# Nanobody variants against a DUF5675 domain-containing protein

Target, a DUF5675 domain-containing protein: MELTLTRTTKRKGCTLGVLVVDGKEMCDTMEPTWRDLKKERKVKGCTAIPEGRYPVVITLSPKFGKWLPLLLNVPFFEGIRIHAGNLPADTEGCILVGEYNEETRQLECSTLYVRLLKQLIVEAKERGEGVWITVK

Starting nanobody, numbered sequentially along the chain: QLQLQESGPGLVKPSETLSLTCTVSGGSTGDLLEYWGWIRQPPGKGLEWIGHILGGEITKYNPSLENRVTISVDTSKNQFSLKLSSVTAADTAVYYCARFGYRPDDVYHRGQGTLVTVSS

The two are predicted to dock like this:
């Protein structure tokens, strides 16, 4: 199963994108500030992850006490997950998923989209498929 | 080939609930990545998005209708439905069921439509 995160809008304090699952658009995404890490230093908790292709697994998050998607082998980052949240401050470097509301500038239905994504990942693993995310 | 067929009463009394069903063939309402939903066209007016549902659970409704609209999926019958409560003459329209992309403007497939008249 191939996930694609395409960053569409880079704003001060947040990065908006679209999550595509096996070529089908599923939802909006929100990340912290995008930085060109070739030219800037990472700001802890306030930096979007580097572009790349990463394996995805479901593991228990000690922080959230929940089984969540985890991106593996992310340069300069540890514990990068896809999880629920409404605002850029909720991300701490992670990827939030949901429906972006232009009026409030927040994600909606984030918990429901995480649940749907977890179900899709589990079904792919049950079919014997690897799960990968391409961030670009 | 995906086909969508609307069914339901063509006449609804004011203040009652408009109820329509869409039967899906050549596709599955159990597909977690498909958006199923409804649009309508009042007489002499343009198309209006009513709402859609993803994964049988994640709903989004037109803000102008959202307190009166319910969209749901019955995977056992391969159907999805629309309920619009407290109807008035302004809800008279041709109603279409549809398959959407993520965005309401992305209509990939549409049924033939069914006229629903709200009248005493």
């Amino acid at each position: 199963m191939e996930l694609t995160l395409t960053r569409t809008t880079k704003r001060k304090g947040c990065t908006l994108g679209v999550l595509v699952v096996d070529g089908k658009e599923m939802c909006d995404t929100m990340e912290p500030t995008w930085r060109d890490l070739k030219k800037e230093r990472k700001v802890k908790g306030c930096t979007a992850i580097p572009e790349g292709r990463y394996p995805v697994v479901i593991t228990l998050s000690p922080k959230f006490g929940k089984w969540l998607p985890l991106l593996l082998n992310v340069p300069f980052f540890e514990g990068i997950r896809i999880h629920a949240g409404n605002l850029p401050a909720d991300t701490e470097g992670c990827i939030l998923v949901g429906e972006y509301n232009e009026e409030t500038r927040q994600l909606e239905c984030s918990t429901l989209y995480v649940r749907l994504l977890k179900q899709l990942i589990v079904e792919a693993k049950e079919r014997g498929e690897g799960v990968w995310i391409t961030v670009k | 080939q995906l086909q969508l067929q609307e069914s339901g009463p063509g006449l609804v009394k004011p203040s009652e609930t408009l109820s329509l069903t869409c039967t899906v063939s050549g596709g599955s309402t159990g597909d977690l990545l498909e958006y199923w939903g409804w649009i309508r066209q009042p007489p002499g007016k343009g198309l209006e998005w009513i709402g859609h549902i993803l994964g049988g659970e994640i709903t989004k409704y037109n803000p102008s209708l959202e307190n009166r609209v319910t969209i749901s999926v019955d995977t056992s019958k391969n159907q999805f439905s629309l309920k619009l409560s407290s109807v008035t003459a302004a809800d008279t329209a041709v109603y279409y069921c549809a398959r959407f992309g993520y965005r309401p403007d992305d209509v990939y497939h549409r049924g033939q439509g069914t006229l629903v008249t709200v009248s005493s």

All structures and outcomes here come from computational prediction, not laboratory measurement.

## Round 1: L33I/K60L

Binder L33, in CDR1, rests against target V21, K24, M26 and L120, while K60, in CDR2, grazes target E99. The double mutant is a far poorer predicted binder than the starting design, which remains the current lead. No reliable complex emerges, and the two effects cannot be separated.

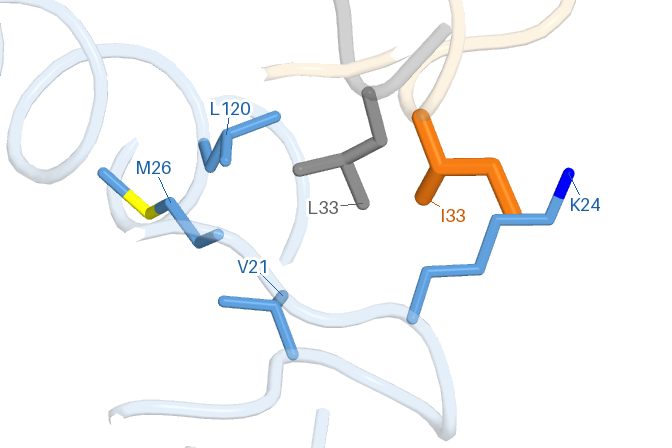
L33I beside target V21, K24, M26 and L120, with the old side chain gray, the new orange and target residues blue. In every panel, a dashed line is a polar contact in that particular model; the text counts only contacts that most of the models share.

## Round 2: L33W/K60S

Tryptophan replaces the leucine facing target V21, M26 and L120, and serine replaces the lysine near target E99. This pair underperforms severely in silico. Its placement is uncertain; the indole may be too bulky, although K60S could also contribute.

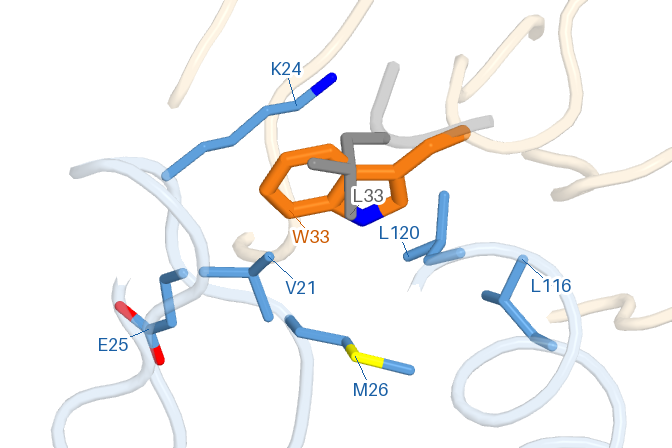
L33W with target V21, K24, M26 and L120.

## Round 3: L32N/Y35M

In CDR1, L32 lies against the target helix at L116, Q119 and L120, and Y35 hydrogen-bonds to the backbone of target M26. Changing both is predicted to be very harmful. No dependable binding geometry results, but polar asparagine is plausibly a poor partner for two leucines.

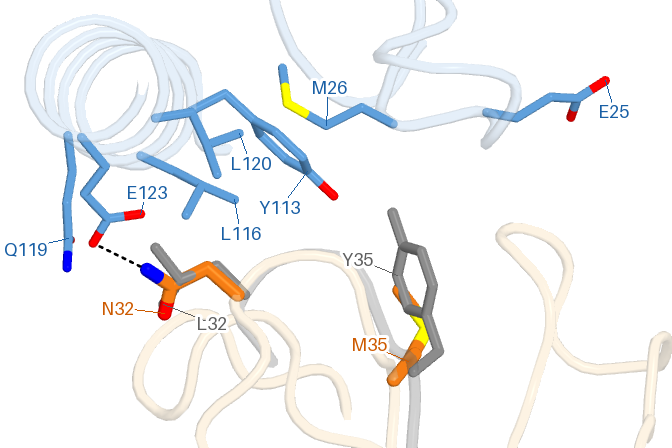
L32N/Y35M with target M26, L116, Q119 and L120.

## Round 4: E57P/Y102T

Binder E57, in CDR2, forms a salt bridge with target R115. Y102, in CDR3, covers target E25 through D28 and hydrogen-bonds to D28. The mutations are predicted to destabilize the complex greatly. The nanobody cannot be placed reliably; proline may distort CDR2, or threonine may lack the necessary reach.

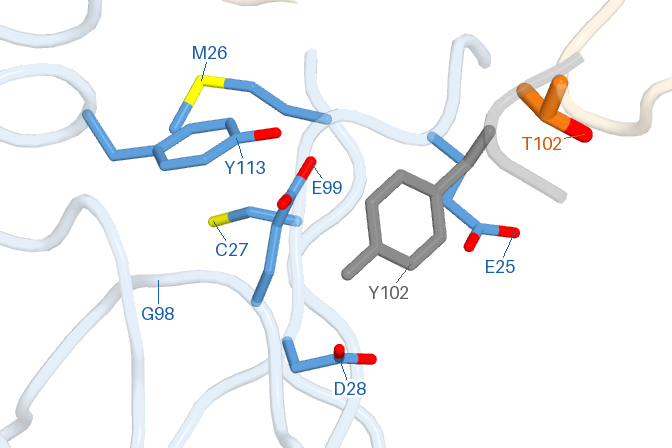
Y102T with target E25, M26, C27 and D28.

## Round 5: L33Y

Binder L33, which contacts target V21, K24, M26 and L120, now changes alone. The variant underperforms in silico. Tyrosine gains a hydrogen bond to target D22 but loses M26, and the salt bridge from binder D31 to target K24 disappears. The ring probably fits this hydrophobic patch less well than leucine.

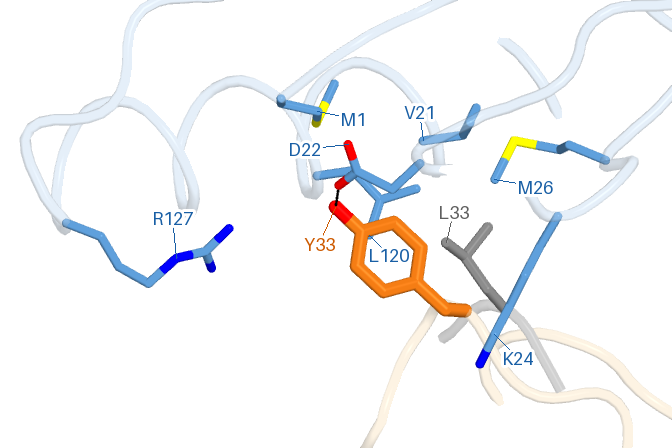
L33Y with target V21, D22, K24, M26 and L120.

## Round 6: Y35F/E57R

Binder Y35, hydrogen-bonded to the target M26 backbone, loses its hydroxyl, and E57, paired with target R115, reverses charge. The result is a far better predicted binder and becomes the current lead. F35 only brushes target E25 and M26, while R57 lies along target L116 and hydrogen-bonds to Q119. Binder Y102 also reaches target E99. These contacts do not clearly explain so large a gain or assign it to either mutation.

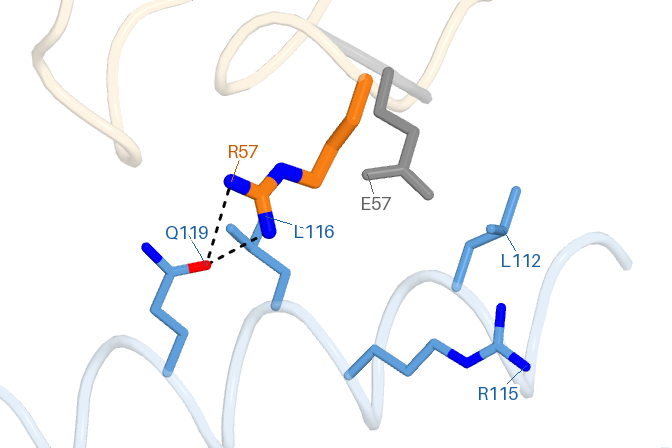
E57R with target R115, L116 and Q119.

## Round 7: F35R/Y102R

Arginine replaces both F35, in light contact with target E25 and M26, and Y102, which spans target E25 through D28 and E99. The pair outperforms the current lead in silico and is carried forward. R35 hydrogen-bonds to the backbone of target E25 and M26. R102 forms salt bridges with target E25, D28 and E99, and binder K60 also pairs with E99. Charge complementarity with this acidic cluster is a likely reason, though neither mutation is tested alone.

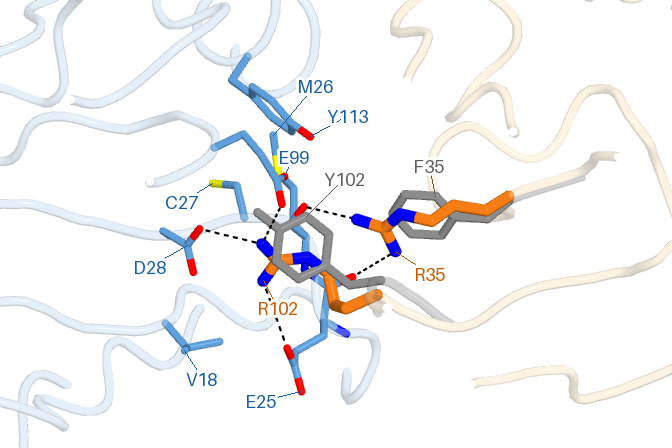
F35R/Y102R with target E25, M26, D28 and E99.

## Round 8: E34Q/I58Y

E34, in CDR1, forms a salt bridge with target K24, and I58, in CDR2, sits against target L112, Y113 and L116. Together the mutations are predicted to be strongly harmful. Q34 makes no lasting contact, Y58 retains only target L112, and binder R102 loses target E99. Both the missing charge and the larger ring may matter.

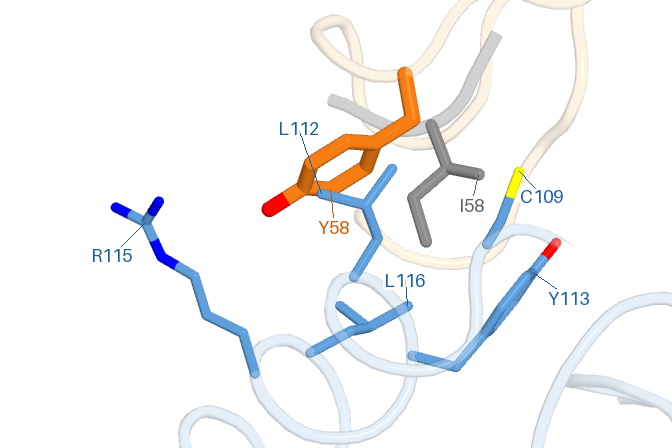
I58Y with target L112, Y113 and L116.

## Round 9: L54I

L54, in CDR2, contacts target Y113 and L116. Its isomer gives a poorer predicted binder. I54 merely skims Y113, and binder I58 loses target L116. Branching closer to the backbone apparently spoils the fit against the helix, despite similar hydrophobicity.

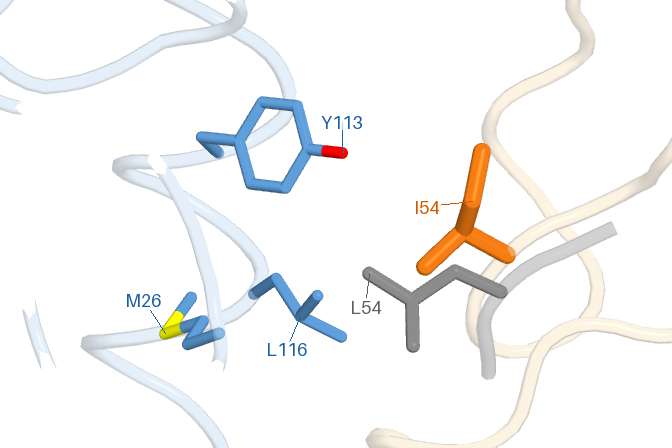
L54I with target M26, Y113 and L116.

## Round 10: R57K/R102S

Binder R57 touches target L116 and Q119, while R102 bridges target E25, D28 and E99. These substitutions are predicted to destabilize the complex. K57 keeps only the Q119 hydrogen bond, and S102 reaches only E25. The lost salt bridges are the likelier cause, since serine is short and uncharged.

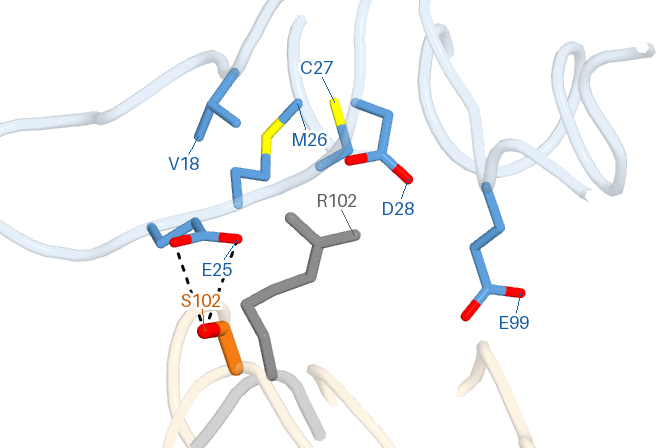
R102S with target E25, D28 and E99.

## Round 11: E34Q/I58V

Binder E34, the partner of target K24, is neutralized again, while I58, against target L112, Y113 and L116, shrinks by one carbon. In silico, the variant underperforms. Q34 hardly reaches K24, and V58 no longer meets L116. Either loss could account for the decline.

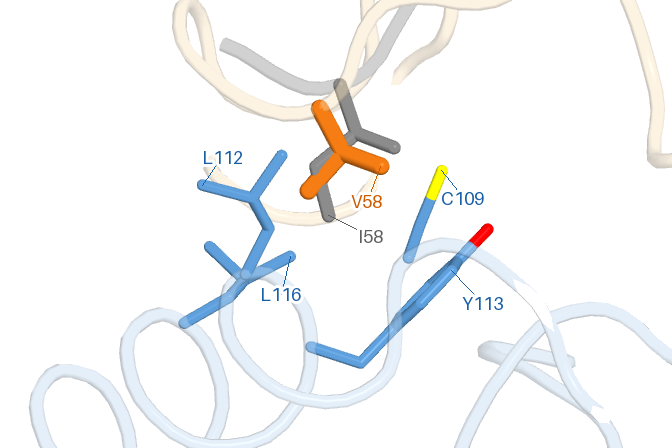
I58V with target L112, Y113 and L116.

## Round 12: R57V

Valine replaces the binder arginine that lies along target L116 and hydrogen-bonds to Q119. The mutation is predicted to be harmless but brings no gain, so the current lead stands. V57 only grazes target L112, suggesting that the arginine's contacts contribute little.

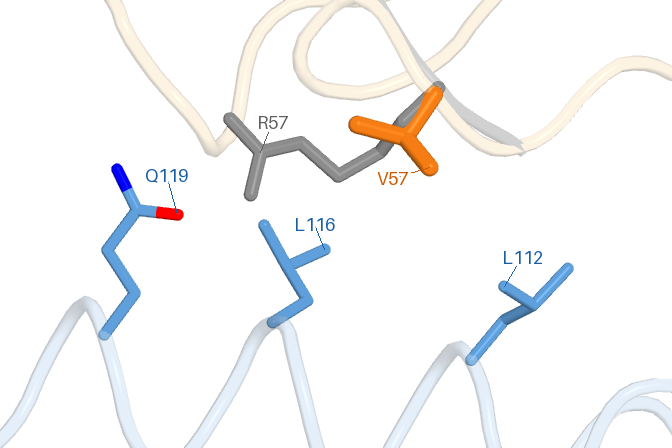
R57V with target L112, L116 and Q119.

## Round 13: R57V/R102Q

The same valine is combined with glutamine in place of R102, the partner of target E25, D28 and E99. This design is a poorer predicted binder. V57 has no persistent contact, and Q102 touches target E25 and C27 and hydrogen-bonds to D28, without salt bridges. Because R57V alone is neutral, the lost charge at 102 is probably responsible.

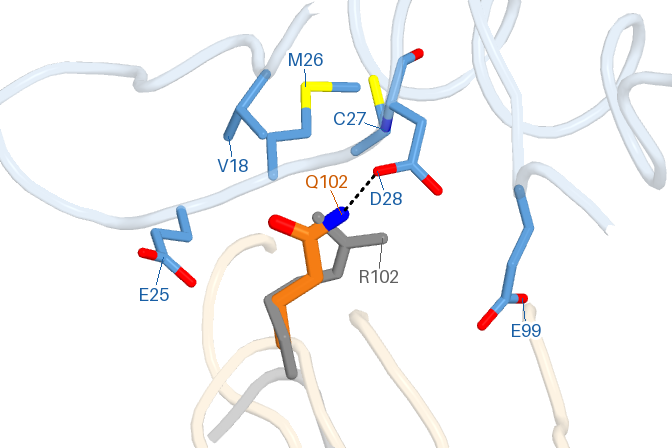
R102Q with target E25, C27, D28 and E99.

## Round 14: L32I/R102K

Two conservative changes affect binder L32, against target L116, Q119 and L120, and R102, at the acidic cluster. The variant falls far behind the current lead in silico. I32 keeps the same partners, but K102 forms a salt bridge only with target D28. Lysine may be unable to span several carboxylates as arginine's broad guanidinium does, although a cost from L32I remains possible.

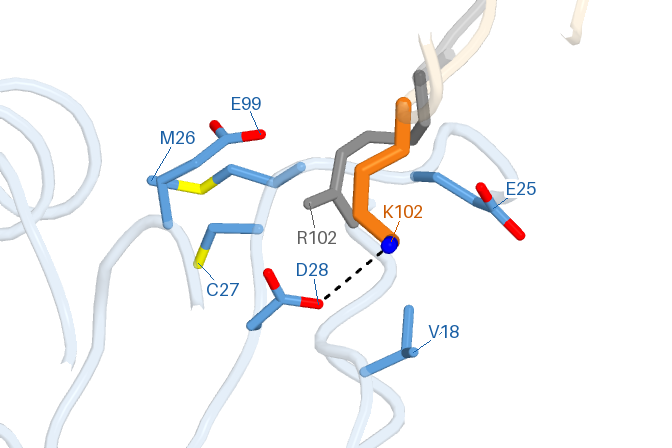
R102K with target E25, D28 and E99.

## Round 15: D31I/L33I

In CDR1, D31 pairs with target K24, and L33 contacts target V21, K24, M26 and L120. Predicted binding is essentially unchanged, and the mutations are not retained. I31 makes no stable contact, I33 loses target M26, and binder L32 gains target E123. The D31 salt bridge thus seems dispensable, and the loss in round 1 may reflect K60L or the different background.

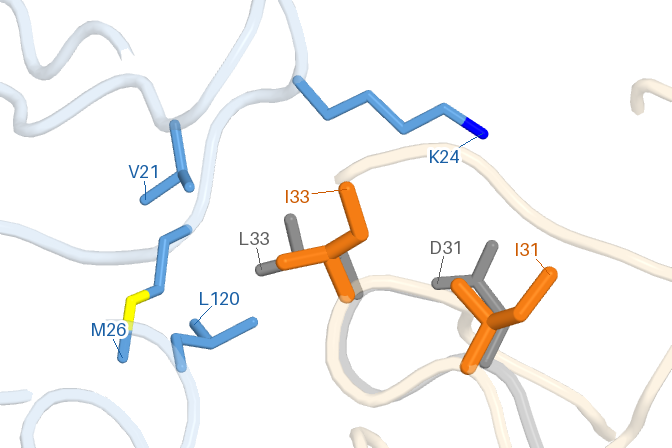
D31I/L33I with target V21, K24, M26 and L120.

## Round 16: I58P/R102Y

Proline replaces binder I58, which meets target L112, Y113 and L116, and the salt-bridging R102 reverts to tyrosine. A large destabilization is predicted. P58 touches only L112, and Y102 hydrogen-bonds to target D28 but offers no charge. Reduced helix coverage and lost ion pairs may both contribute.

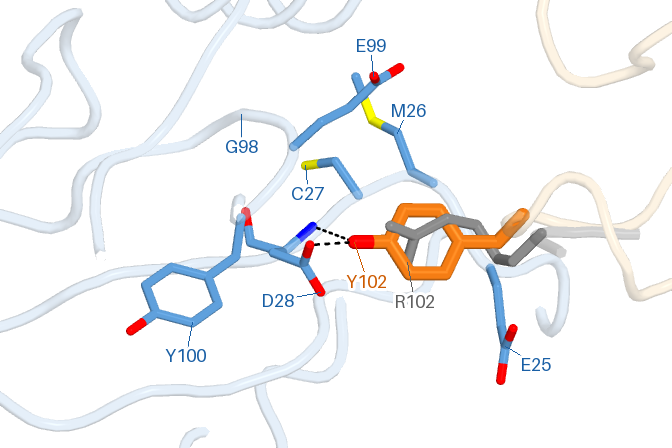
R102Y with target E25, C27, D28 and E99.

## Round 17: T29I/R57E

T29, in CDR1, has no regular target partner, whereas R57 contacts target L116 and Q119. The double mutant performs about as well in silico as the current lead, which is kept. I29 also lacks a partner, and E57 restores the salt bridge to target R115. This tolerance hints that Y35F mattered in round 6, though the background has since changed.

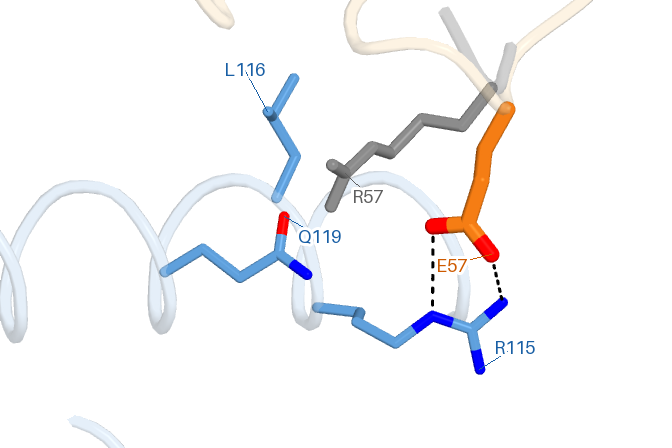
R57E with target R115, L116 and Q119.

## Round 18: R57F

An aromatic ring replaces binder R57, beside target L116 and Q119. The mutation is predicted to be helpful, and the variant becomes the current lead. F57 lies across target L112, R115 and L116, and binder L32 gains target E123. The ring probably covers nonpolar helix surface more fully than valine or the charged side chains do.

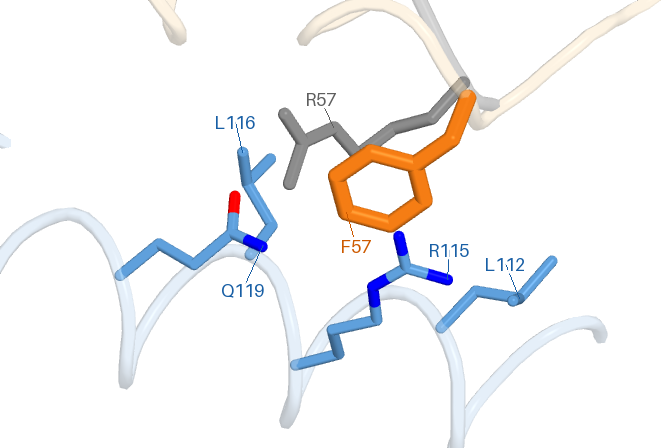
R57F with target L112, R115, L116 and Q119.

## Final design: Y35R/E57F/Y102R

The best design overall comes from round 18. It is a far better predicted binder than the starting nanobody, with a confidently modelled interface.

Final sequence: QLQLQESGPGLVKPSETLSLTCTVSGGSTGDLLERWGWIRQPPGKGLEWIGHILGGFITKYNPSLENRVTISVDTSKNQFSLKLSSVTAADTAVYYCARFGRRPDDVYHRGQGTLVTVSS

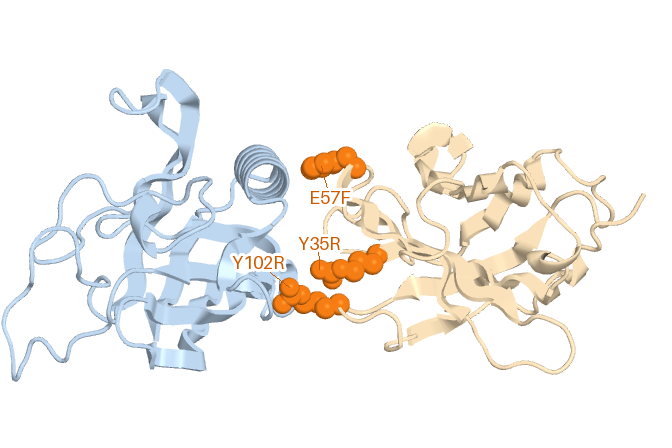
The final complex, with the target pale blue, the binder pale orange and the Y35R/E57F/Y102R side chains as orange spheres.

## What the predictions favor

Along the target helix from L112 to E123, the predictions favor closely fitting hydrophobic binder residues: L32, L54, F57 and I58, with L33 reaching between target L120, V21 and M26. On the target strands they favor polar partners: binder R102 for the acidic E25, D28 and E99, binder R35 for the M26 backbone, and probably binder E34 for K24. Binder positions 29 and 31 appear tolerant, and 57 accepts several side chains while preferring phenylalanine.

Single mutations argue against tyrosine at binder position 33 and isoleucine at 54. Paired mutations argue, less conclusively, against replacing R102 even with lysine, neutralizing E34, or altering L32, I58 or K60.